# Side-chain substitutions at the interface of a nanobody and a phage tail assembly protein

The starting design was a 117-residue nanobody (VHH), modelled against a largely helical surface of a phage tail assembly protein from Burkholderiaceae. All structures and effects on binding described here are computational estimates, plausible but never measured. Residues are numbered sequentially along each chain, not by an antibody scheme.

Target sequence, possibly one domain of the protein: MKNKFVTYGDGYADVTLSRPLDVNGAKLSTIRLREPTVRDQLAASKVSSDDAEQEIALAANLSDIAPDDIKGLTSRDYTRVRQALLGFLD

Starting nanobody: DVQLVESGGGVVQPGGSLRLSCVASGYSIRELIMGWYRQAPGKEREKVAHIYVFFPPKYADSAKGRFTISRDESKNTVYLQMNSLRPEDTAAYYCRANNVLTGRDYWGQGTLVTVSS

Predicted starting complex, target first:
Amino acid sequence: MKNKFVTYGDGYADVTLSRPLDVNGAKLSTIRLREPTVRDQLAASKVSSDDAEQEIALAANLSDIAPDDIKGLTSRDYTRVRQALLGFLD
Amino acid sequence: DVQLVESGGGVVQPGGSLRLSCVASGYSIRELIMGWYRQAPGKEREKVAHIYVFFPPKYADSAKGRFTISRDESKNTVYLQMNSLRPEDTAAYYCRANNVLTGRDYWGQGTLVTVSS
Repeated sequence: MKNKFVTYGDGYADVTLSRPLDVNGAKLSTIRLREPTVRDQLAASKVSSDDAEQEIALAANLSDIAPDDIKGLTSRDYTRVRQALLGFLD
Repeated sequence: DVQLVESGGGVVQPGGSLRLSCVASGYSIRELIMGWYRQAPGKEREKVAHIYVFFPPKYADSAKGRFTISRDESKNTVYLQMNSLRPEDTAAYYCRANNVLTGRDYWGQGTLVTVSS
């Protein structure tokens, strides 16, 4: 079943947010994640010993949004981002 | 909710091997941090290994090089392959599942591993 908040393209996923994210005064209603490589996953795994922080670092790197700004997502919207990440592993 | 059932424990001689299994139901292991913990009598429970879909497995120092955690998503099962077993590995081994978004922890009832001559 396709996630109605996630749209995949060639090498990326667009995630529709339920609530705009404020990044340096700009309000984002969509986050684009590029498809991760093994290098991206390994780099994120070295950021912290905590898997949650590693996942946030991965999402931040793939979207070019700072980790602290990614943490500004609601749990509802981060769940959508996580579903996009999981979809790349299919 | 999530239910976890461990199996594969038993009695082995030093140097032997065992493979533990943890079958999960109620939730896909893809979405959970899955791990193995152990507790020897009179000691605190300690992490042995954990695995999460996005990252390489992680091991406690006591397990590195001897134990391997793995998963089979088609069976919703996580394994711990234990090689070169030592008497100090004797413990009850518990499967843990953690949902990082909710903070919920789920634990199995454990499987006993005894390493003795």

CDR2 made most of the contacts. Its Phe54 lay against target Glu55, Leu85, Leu86 and Leu89, while its Phe55 rested on target Ala44, Ser45, Gln54, Glu55 and Leu58. On either side, binder Val53 and Pro56 met target Leu89 and Leu42, respectively. Binder His50, Tyr52 and Lys58 supplied polar contacts to target Asp51, Gln54, Glu55 and Arg82. In CDR1, Arg30 formed a salt bridge with target Asp90 and Ile33 touched target Asp51. In CDR3, Val100 met target Ala52, and Leu101 covered target Tyr78, Thr79 and Arg82.

Each round applied substitutions to the best design so far, termed the baseline, and was judged against it.

## Round 1: I33A

The CDR1 substitution I33A was predicted to be advantageous and became the baseline. Ile33 had packed against target Asp51, which alanine only grazed. Binder Val100 now reached that aspartate, although Lys58 lost its salt bridge to it and Leu101 left target Thr79. Removing a bulky hydrophobic group from beside a carboxylate may have eased crowding, but the mixed contact changes did not establish this.

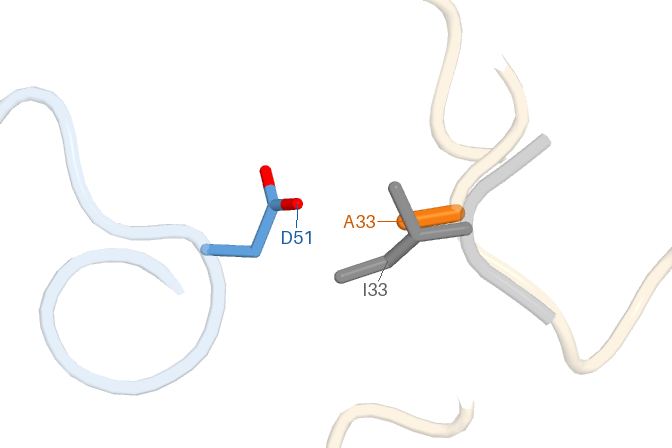
I33A beside target Asp51, with the old side chain in gray, the new one in orange and target residues in blue. Dashes in these pictures mark polar contacts in a single prediction; the text counts only contacts that most of the models share.

## Round 2: F54Y+F55L+L101F

F54Y+F55L+L101F ranked far worse and was discarded. The model could no longer place the nanobody with confidence. Both CDR2 phenylalanines had changed, along with the CDR3 leucine facing target Tyr78 and Arg82. A hydroxyl among the target's leucines, a lost ring or extra bulk in CDR3 could each have contributed.

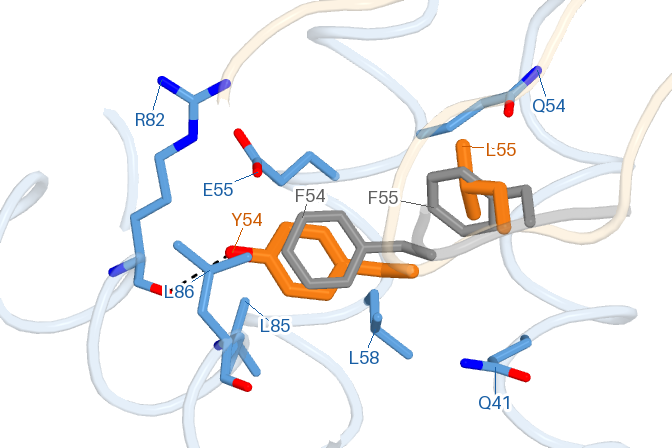
F54Y and F55L, shown with target Gln41, Gln54, Glu55, Leu58, Arg82, Leu85 and Leu86.

## Round 3: F54S

With F54S, predicted affinity fell sharply. Binder Phe54 had spanned target Glu55, Leu85, Leu86 and Leu89, with its backbone hydrogen-bonded to target Gln41. Serine bonded to Gln41 too, but packed only on Leu89. Nearby, binder Val53 shifted from Leu89 to Leu86, and Phe55 lost target Ala44. A small polar residue presumably left too much of the leucine patch uncovered.

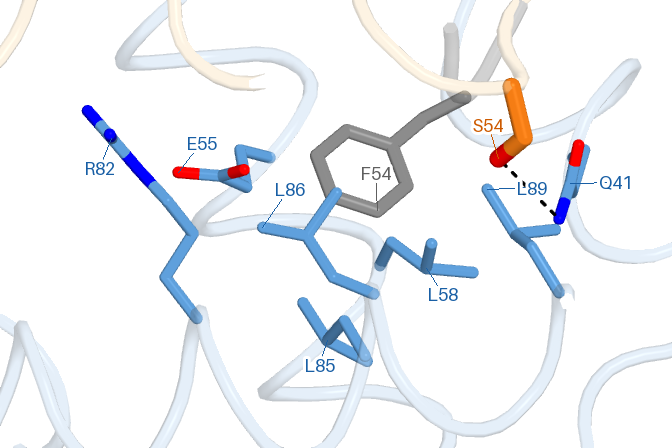
F54S with target Gln41, Glu55, Leu85, Leu86 and Leu89.

## Round 4: L101M

L101M, in CDR3, was predicted to be tolerated, with no appreciable gain, so the baseline kept leucine. Methionine packed on target Tyr78 and Arg82 just as leucine had. Either hydrophobic chain seemed adequate against the tyrosine ring and the aliphatic stem of the arginine.

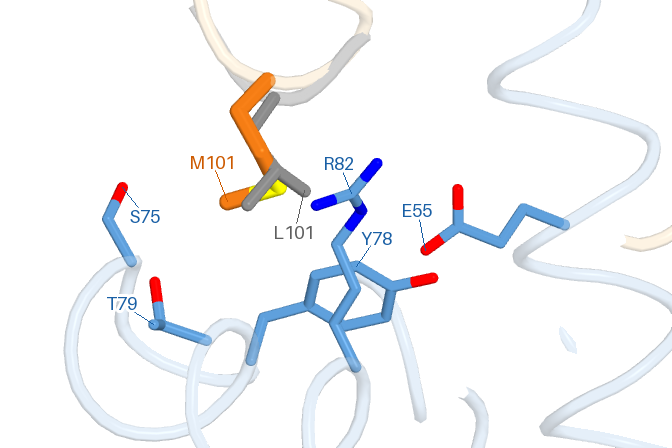
L101M near target Tyr78, Thr79 and Arg82.

## Round 5: R30V+F55Q+K58G

The combination R30V+F55Q+K58G was computed to be highly unfavorable, and it yielded no reliable binding mode. It removed the arginine paired with target Asp90, the ring lying between target Ala44 and Leu58, and the lysine bonded to target Gln54. Since these supports disappeared together, their separate costs could not be resolved.

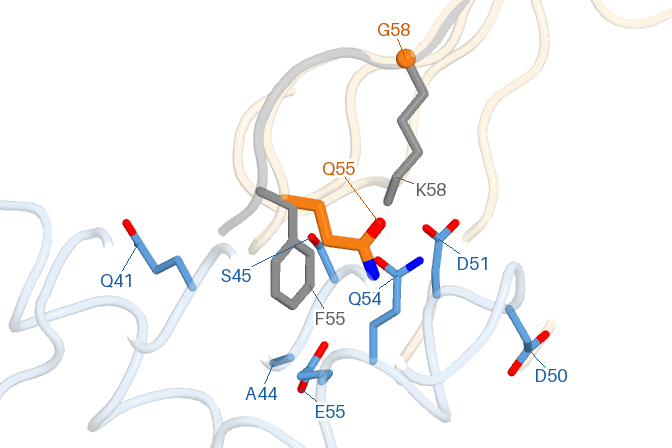
F55Q and K58G, laid onto the earlier design's pose, with target Ala44, Ser45, Asp51, Gln54 and Glu55.

## Round 6: T102S

T102S left the ranking essentially unchanged and was not retained. Neither threonine nor serine at this CDR3 position touched the target consistently, so the missing methyl group probably had little to contribute.

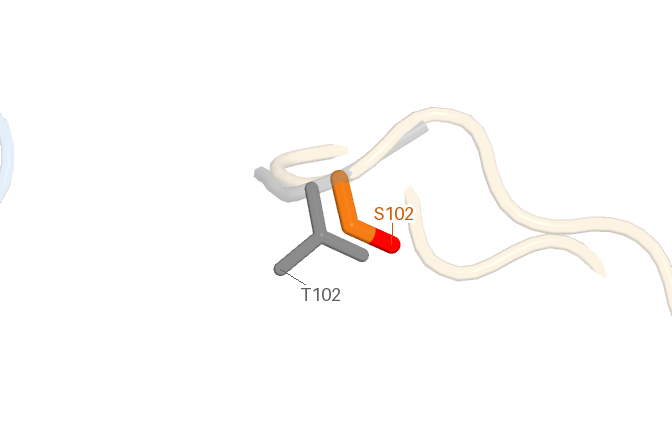
T102S, with no target residue close enough to be drawn.

## Round 7: L32I+A33V+H50D

L32I+A33V+H50D was predicted to destabilize the complex. Binder His50 had hydrogen-bonded to target Asp51, whereas aspartate brought a second negative charge close to it. Val33 restored packing on Asp51, and Ile32 gave up leucine's marginal contact with target Arg82. Binder Glu31 and Tyr52 also lost packing on target Leu86 and Asp51, respectively. Charge repulsion was a plausible cause, though renewed bulk at position 33 may have added to it.

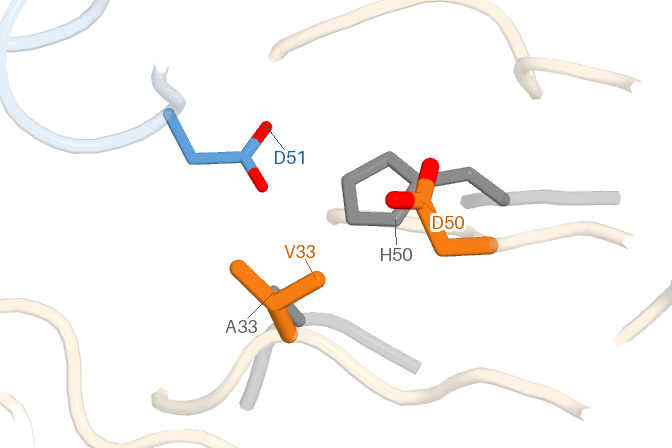
H50D and A33V around target Asp51.

## Round 8: V53F

The CDR2 substitution V53F ranked worse than the baseline. Valine had rested on target Leu89, but phenylalanine lay against target Glu55, Leu85 and Leu86, surface already used by binder Phe54. Phe54 in turn lost its packing on Glu55 and traded its backbone hydrogen bond to target Gln41 for a packing contact. The larger side chain appeared to compete with its neighbor.

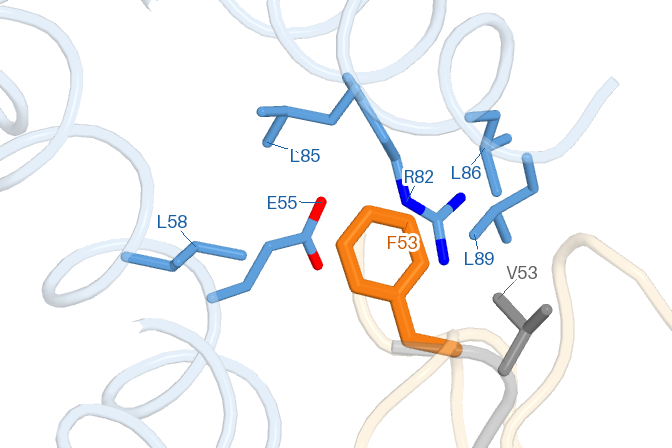
V53F with target Glu55, Leu85, Leu86 and Leu89.

## Round 9: E31T

Predicted affinity held about level with E31T, and the baseline stood. Threonine lost glutamate's packing on target Leu86 but preserved the hydrogen bond to target Arg82. That bond came from the CDR1 backbone, which may explain why the side chain mattered little.

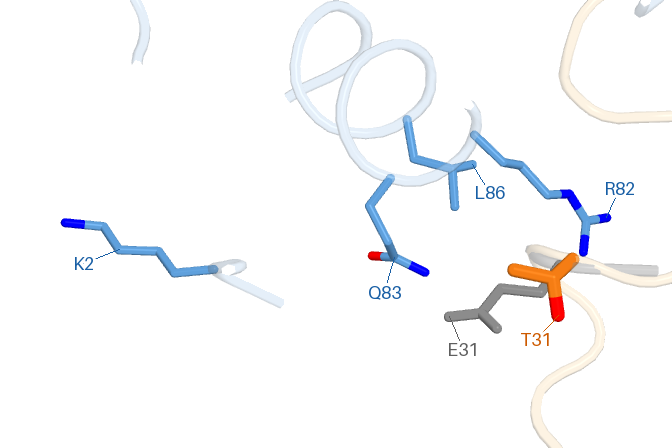
E31T near target Arg82, Gln83 and Leu86.

## Round 10: R30I

R30I was predicted to be damaging. Binder Arg30 had formed a salt bridge with target Asp90 and a hydrogen bond to the backbone of target Leu86. Isoleucine could make neither and merely brushed target Arg82 and Leu86. This edge of the site seemed to need arginine's reach and polar, positively charged tip.

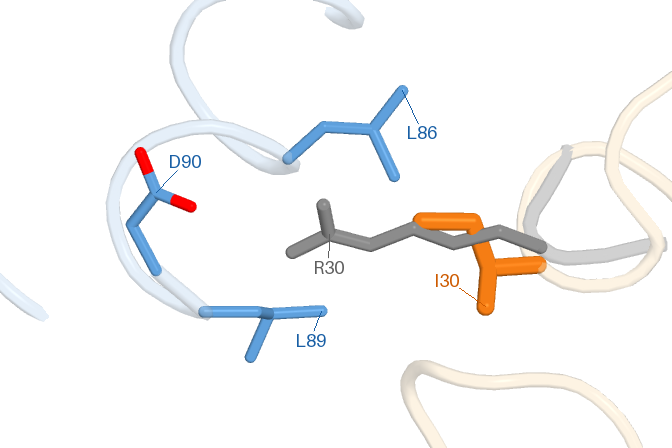
R30I with target Leu86, Leu89 and Asp90.

## Round 11: F54H

F54H was computed to be strongly unfavorable. Histidine packed on target Glu55, Leu58, Leu85 and Leu86 and hydrogen-bonded to Glu55, but lost target Leu89 and the backbone bond to target Gln41. Binder Glu31 also left Leu86. Together with the serine result, this suggested that the leucine patch needed a large nonpolar group, for which a smaller, polar ring was a poor replacement.

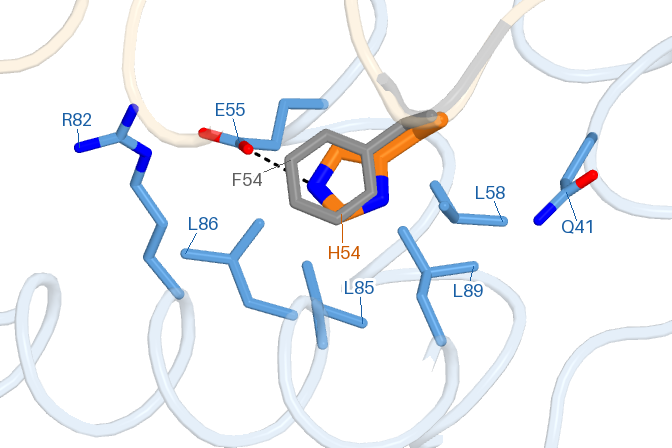
F54H with target Gln41, Glu55, Leu58, Leu85, Leu86 and Leu89.

## Round 12: N99Q+L101M+D105Y

Three CDR3 substitutions, N99Q+L101M+D105Y, were together predicted to stabilize the complex, and the variant became the baseline. Where Leu101 had touched target Tyr78 and Arg82, Met101 packed on target Ala52, Glu55, Ile56 and Tyr78. Binder Asn98 gained a hydrogen bond to target Asp51, and Ala33 now packed on it. Binder Tyr52 lost its packing there, and Glu31 its backbone bond to Arg82.

Positions 99 and 105 had no lasting target contact before or after. Because L101M alone had been neutral, one or both may have acted indirectly, perhaps by reshaping the loop, but the gain could be assigned only to the combination.

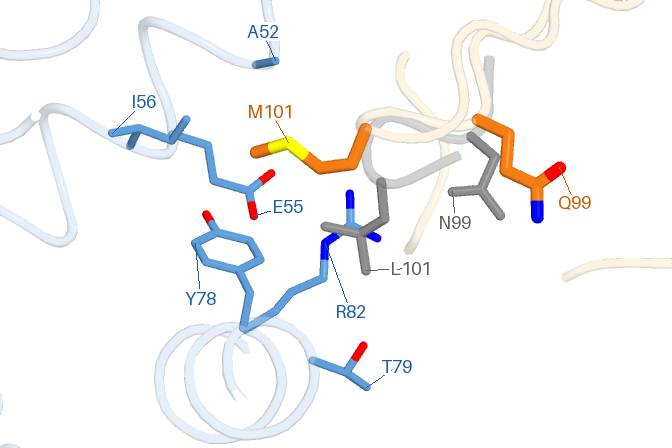
L101M and N99Q with target Ala52, Glu55, Ile56, Tyr78 and Arg82.

## Round 13: F55Y

Predicted affinity dropped steeply with F55Y. Tyrosine hydrogen-bonded to the backbone of target Gln54 and Glu55, kept target Ser45 and Gln54 as packing partners and reached target Gln41. However, it lost phenylalanine's packing on target Ala44, Glu55 and Leu58. The hydroxyl apparently pulled the ring out of its seat, a cost not offset even by a further bond from binder Lys58 to the Ser45 backbone.

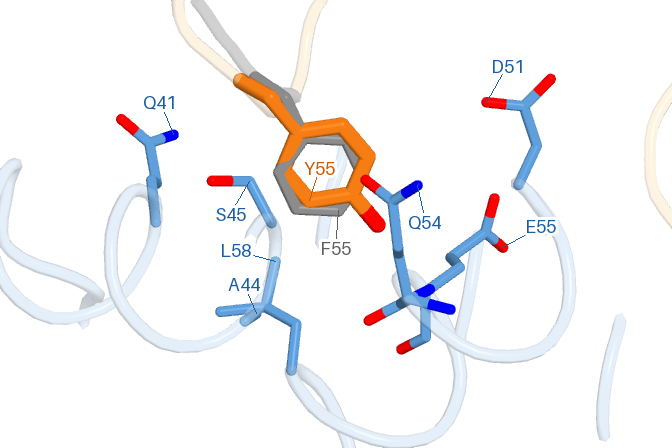
F55Y with target Gln41, Ala44, Ser45, Gln54, Glu55 and Leu58.

## Round 14: V53M

V53M ranked much worse. Methionine left valine's partner, target Leu89, for target Glu55 and Leu86. As with V53F, binder Phe54 lost both its packing on Glu55 and its backbone bond to target Gln41. Binder Glu31 and Tyr52 regained earlier contacts, while Ala33 lost target Asp51. That a rigid and a flexible replacement disturbed Phe54 alike suggested that position 53 needed to stay small.

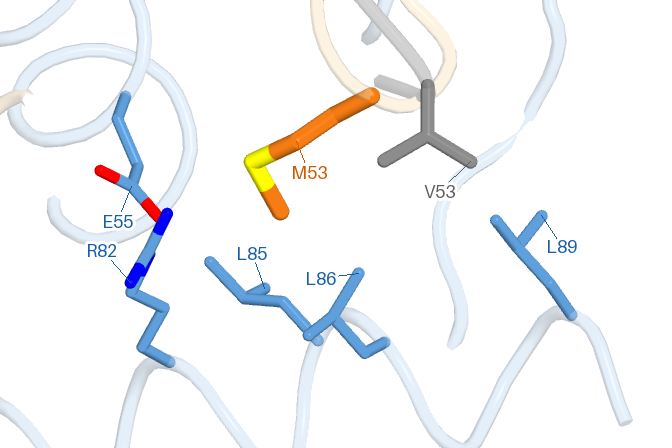
V53M with target Glu55, Leu85, Leu86 and Leu89.

## Round 15: V100L

In CDR3, V100L was computed to be unfavorable. Valine had packed on target Asp51 and Ala52, but leucine touched only Asp51. Binder Tyr52 regained packing on that aspartate, while Asn98 lost its hydrogen bond to it and Met101 lost target Glu55. The longer side chain may have nudged the loop away from the helix.

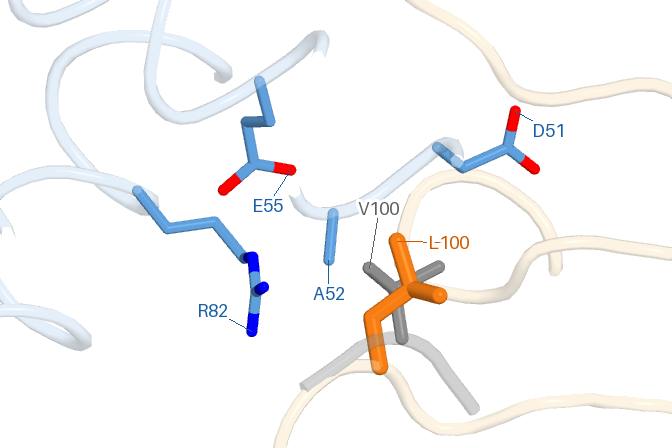
V100L with target Asp51, Ala52, Glu55 and Arg82.

## Round 16: Y52R

Y52R was predicted to be damaging. Binder Tyr52 had hydrogen-bonded to target Glu55, whereas arginine formed salt bridges with target Asp51 and Glu55 and bonded to target Gln54. Other contacts rearranged: among the losses, binder Phe54 left Glu55, Pro56 left target Leu42 and Ala33 left Asp51. The new ion pairs did not explain the decline, which may have reflected disturbed packing and the cost of stripping water from charged groups.

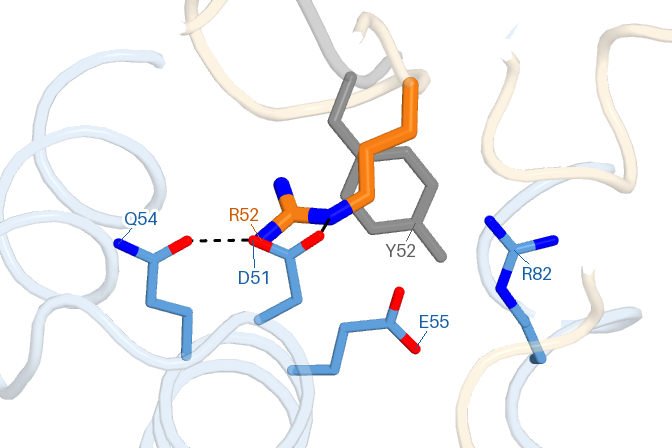
Y52R with target Asp51, Gln54, Glu55 and Arg82.

## Round 17: H50V+F55Y+P56Y

H50V+F55Y+P56Y was predicted to destabilize the complex severely, leaving its arrangement uncertain. Valine could not reproduce the hydrogen bond from binder His50 to target Asp51, and tyrosine replaced the compact CDR2 proline resting on target Leu42. F55Y had been very costly alone and might have sufficed, so little could be concluded about the other two.

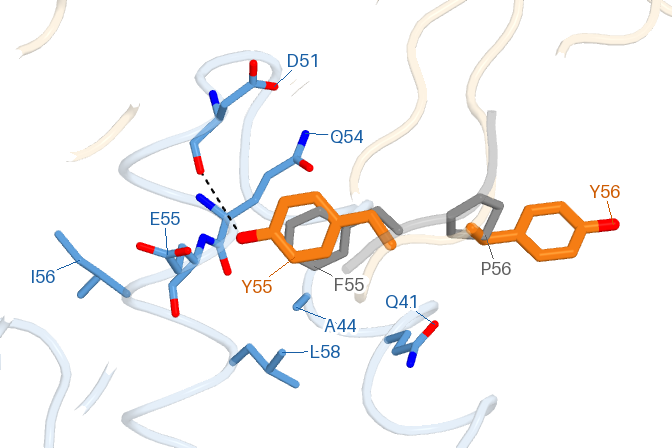
F55Y and P56Y with target Gln41, Ala44, Gln54, Glu55 and Leu58.

## Round 18: K58L

K58L ranked far worse, and no dependable docked structure emerged. Binder Lys58 had hydrogen-bonded to target Gln54, which the leucine side chain could not do. The loss of positive charge near the acidic target helix may also have mattered, although one missing bond hardly explained so large an effect.

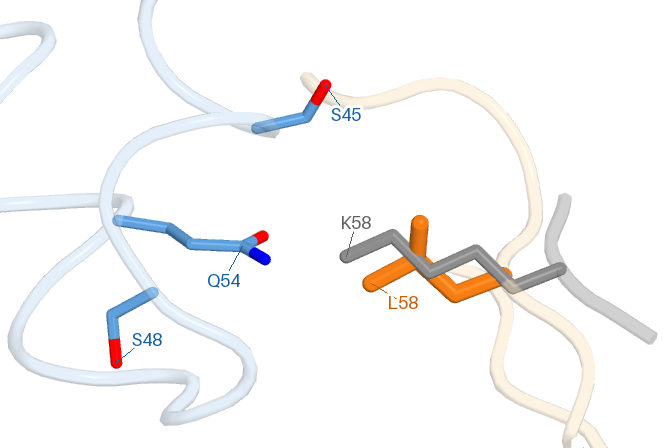
K58L near target Ser45, Ser48 and Gln54.

## The best design and the requirements of the site

The best design, from round 12, carried I33A+N99Q+L101M+D105Y. It ranked far better than the start, and its predicted interface was of moderate confidence.

Final nanobody: DVQLVESGGGVVQPGGSLRLSCVASGYSIRELAMGWYRQAPGKEREKVAHIYVFFPPKYADSAKGRFTISRDESKNTVYLQMNSLRPEDTAAYYCRANQVMTGRYYWGQGTLVTVSS

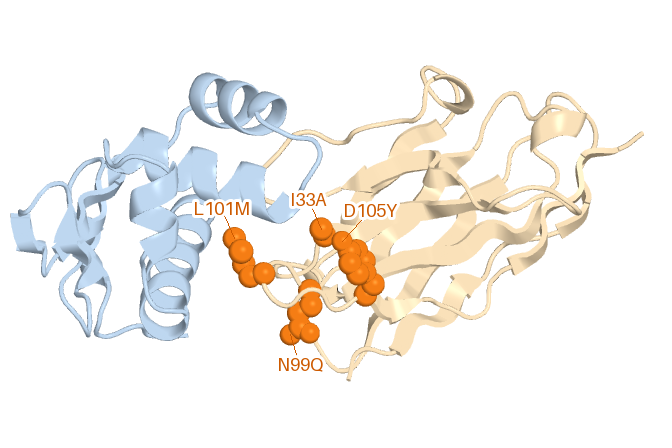
The whole final complex, with the target in pale blue, the binder in pale orange and side chains that differ from the start as orange spheres.

The predictions favored a nonpolar CDR2 core, with Phe54 on the patch formed by target Leu58, Leu85, Leu86 and Leu89, and Phe55 between target Ala44 and Leu58. Polar replacements at either position were heavily penalized, even when they made new hydrogen bonds. Compact side chains were preferred at the flanking positions: valine at 53, alanine at 33 and valine at 100.

Around this core, the predictions favored Arg30 opposite target Asp90, Tyr52 at target Glu55 and Lys58 at target Gln54. His50 and Asn98 bonded to target Asp51, though neither was tested alone. Position 101 accepted leucine or methionine against target Tyr78, with methionine ranking better only alongside Gln99 and Tyr105, while positions 31 and 102 tolerated the changes tried. The features to avoid, according to the predictions, were extra bulk at 53 or 100, hydrophobic replacements at 30 or 58, arginine at 52 and, more tentatively, a negative charge facing target Asp51.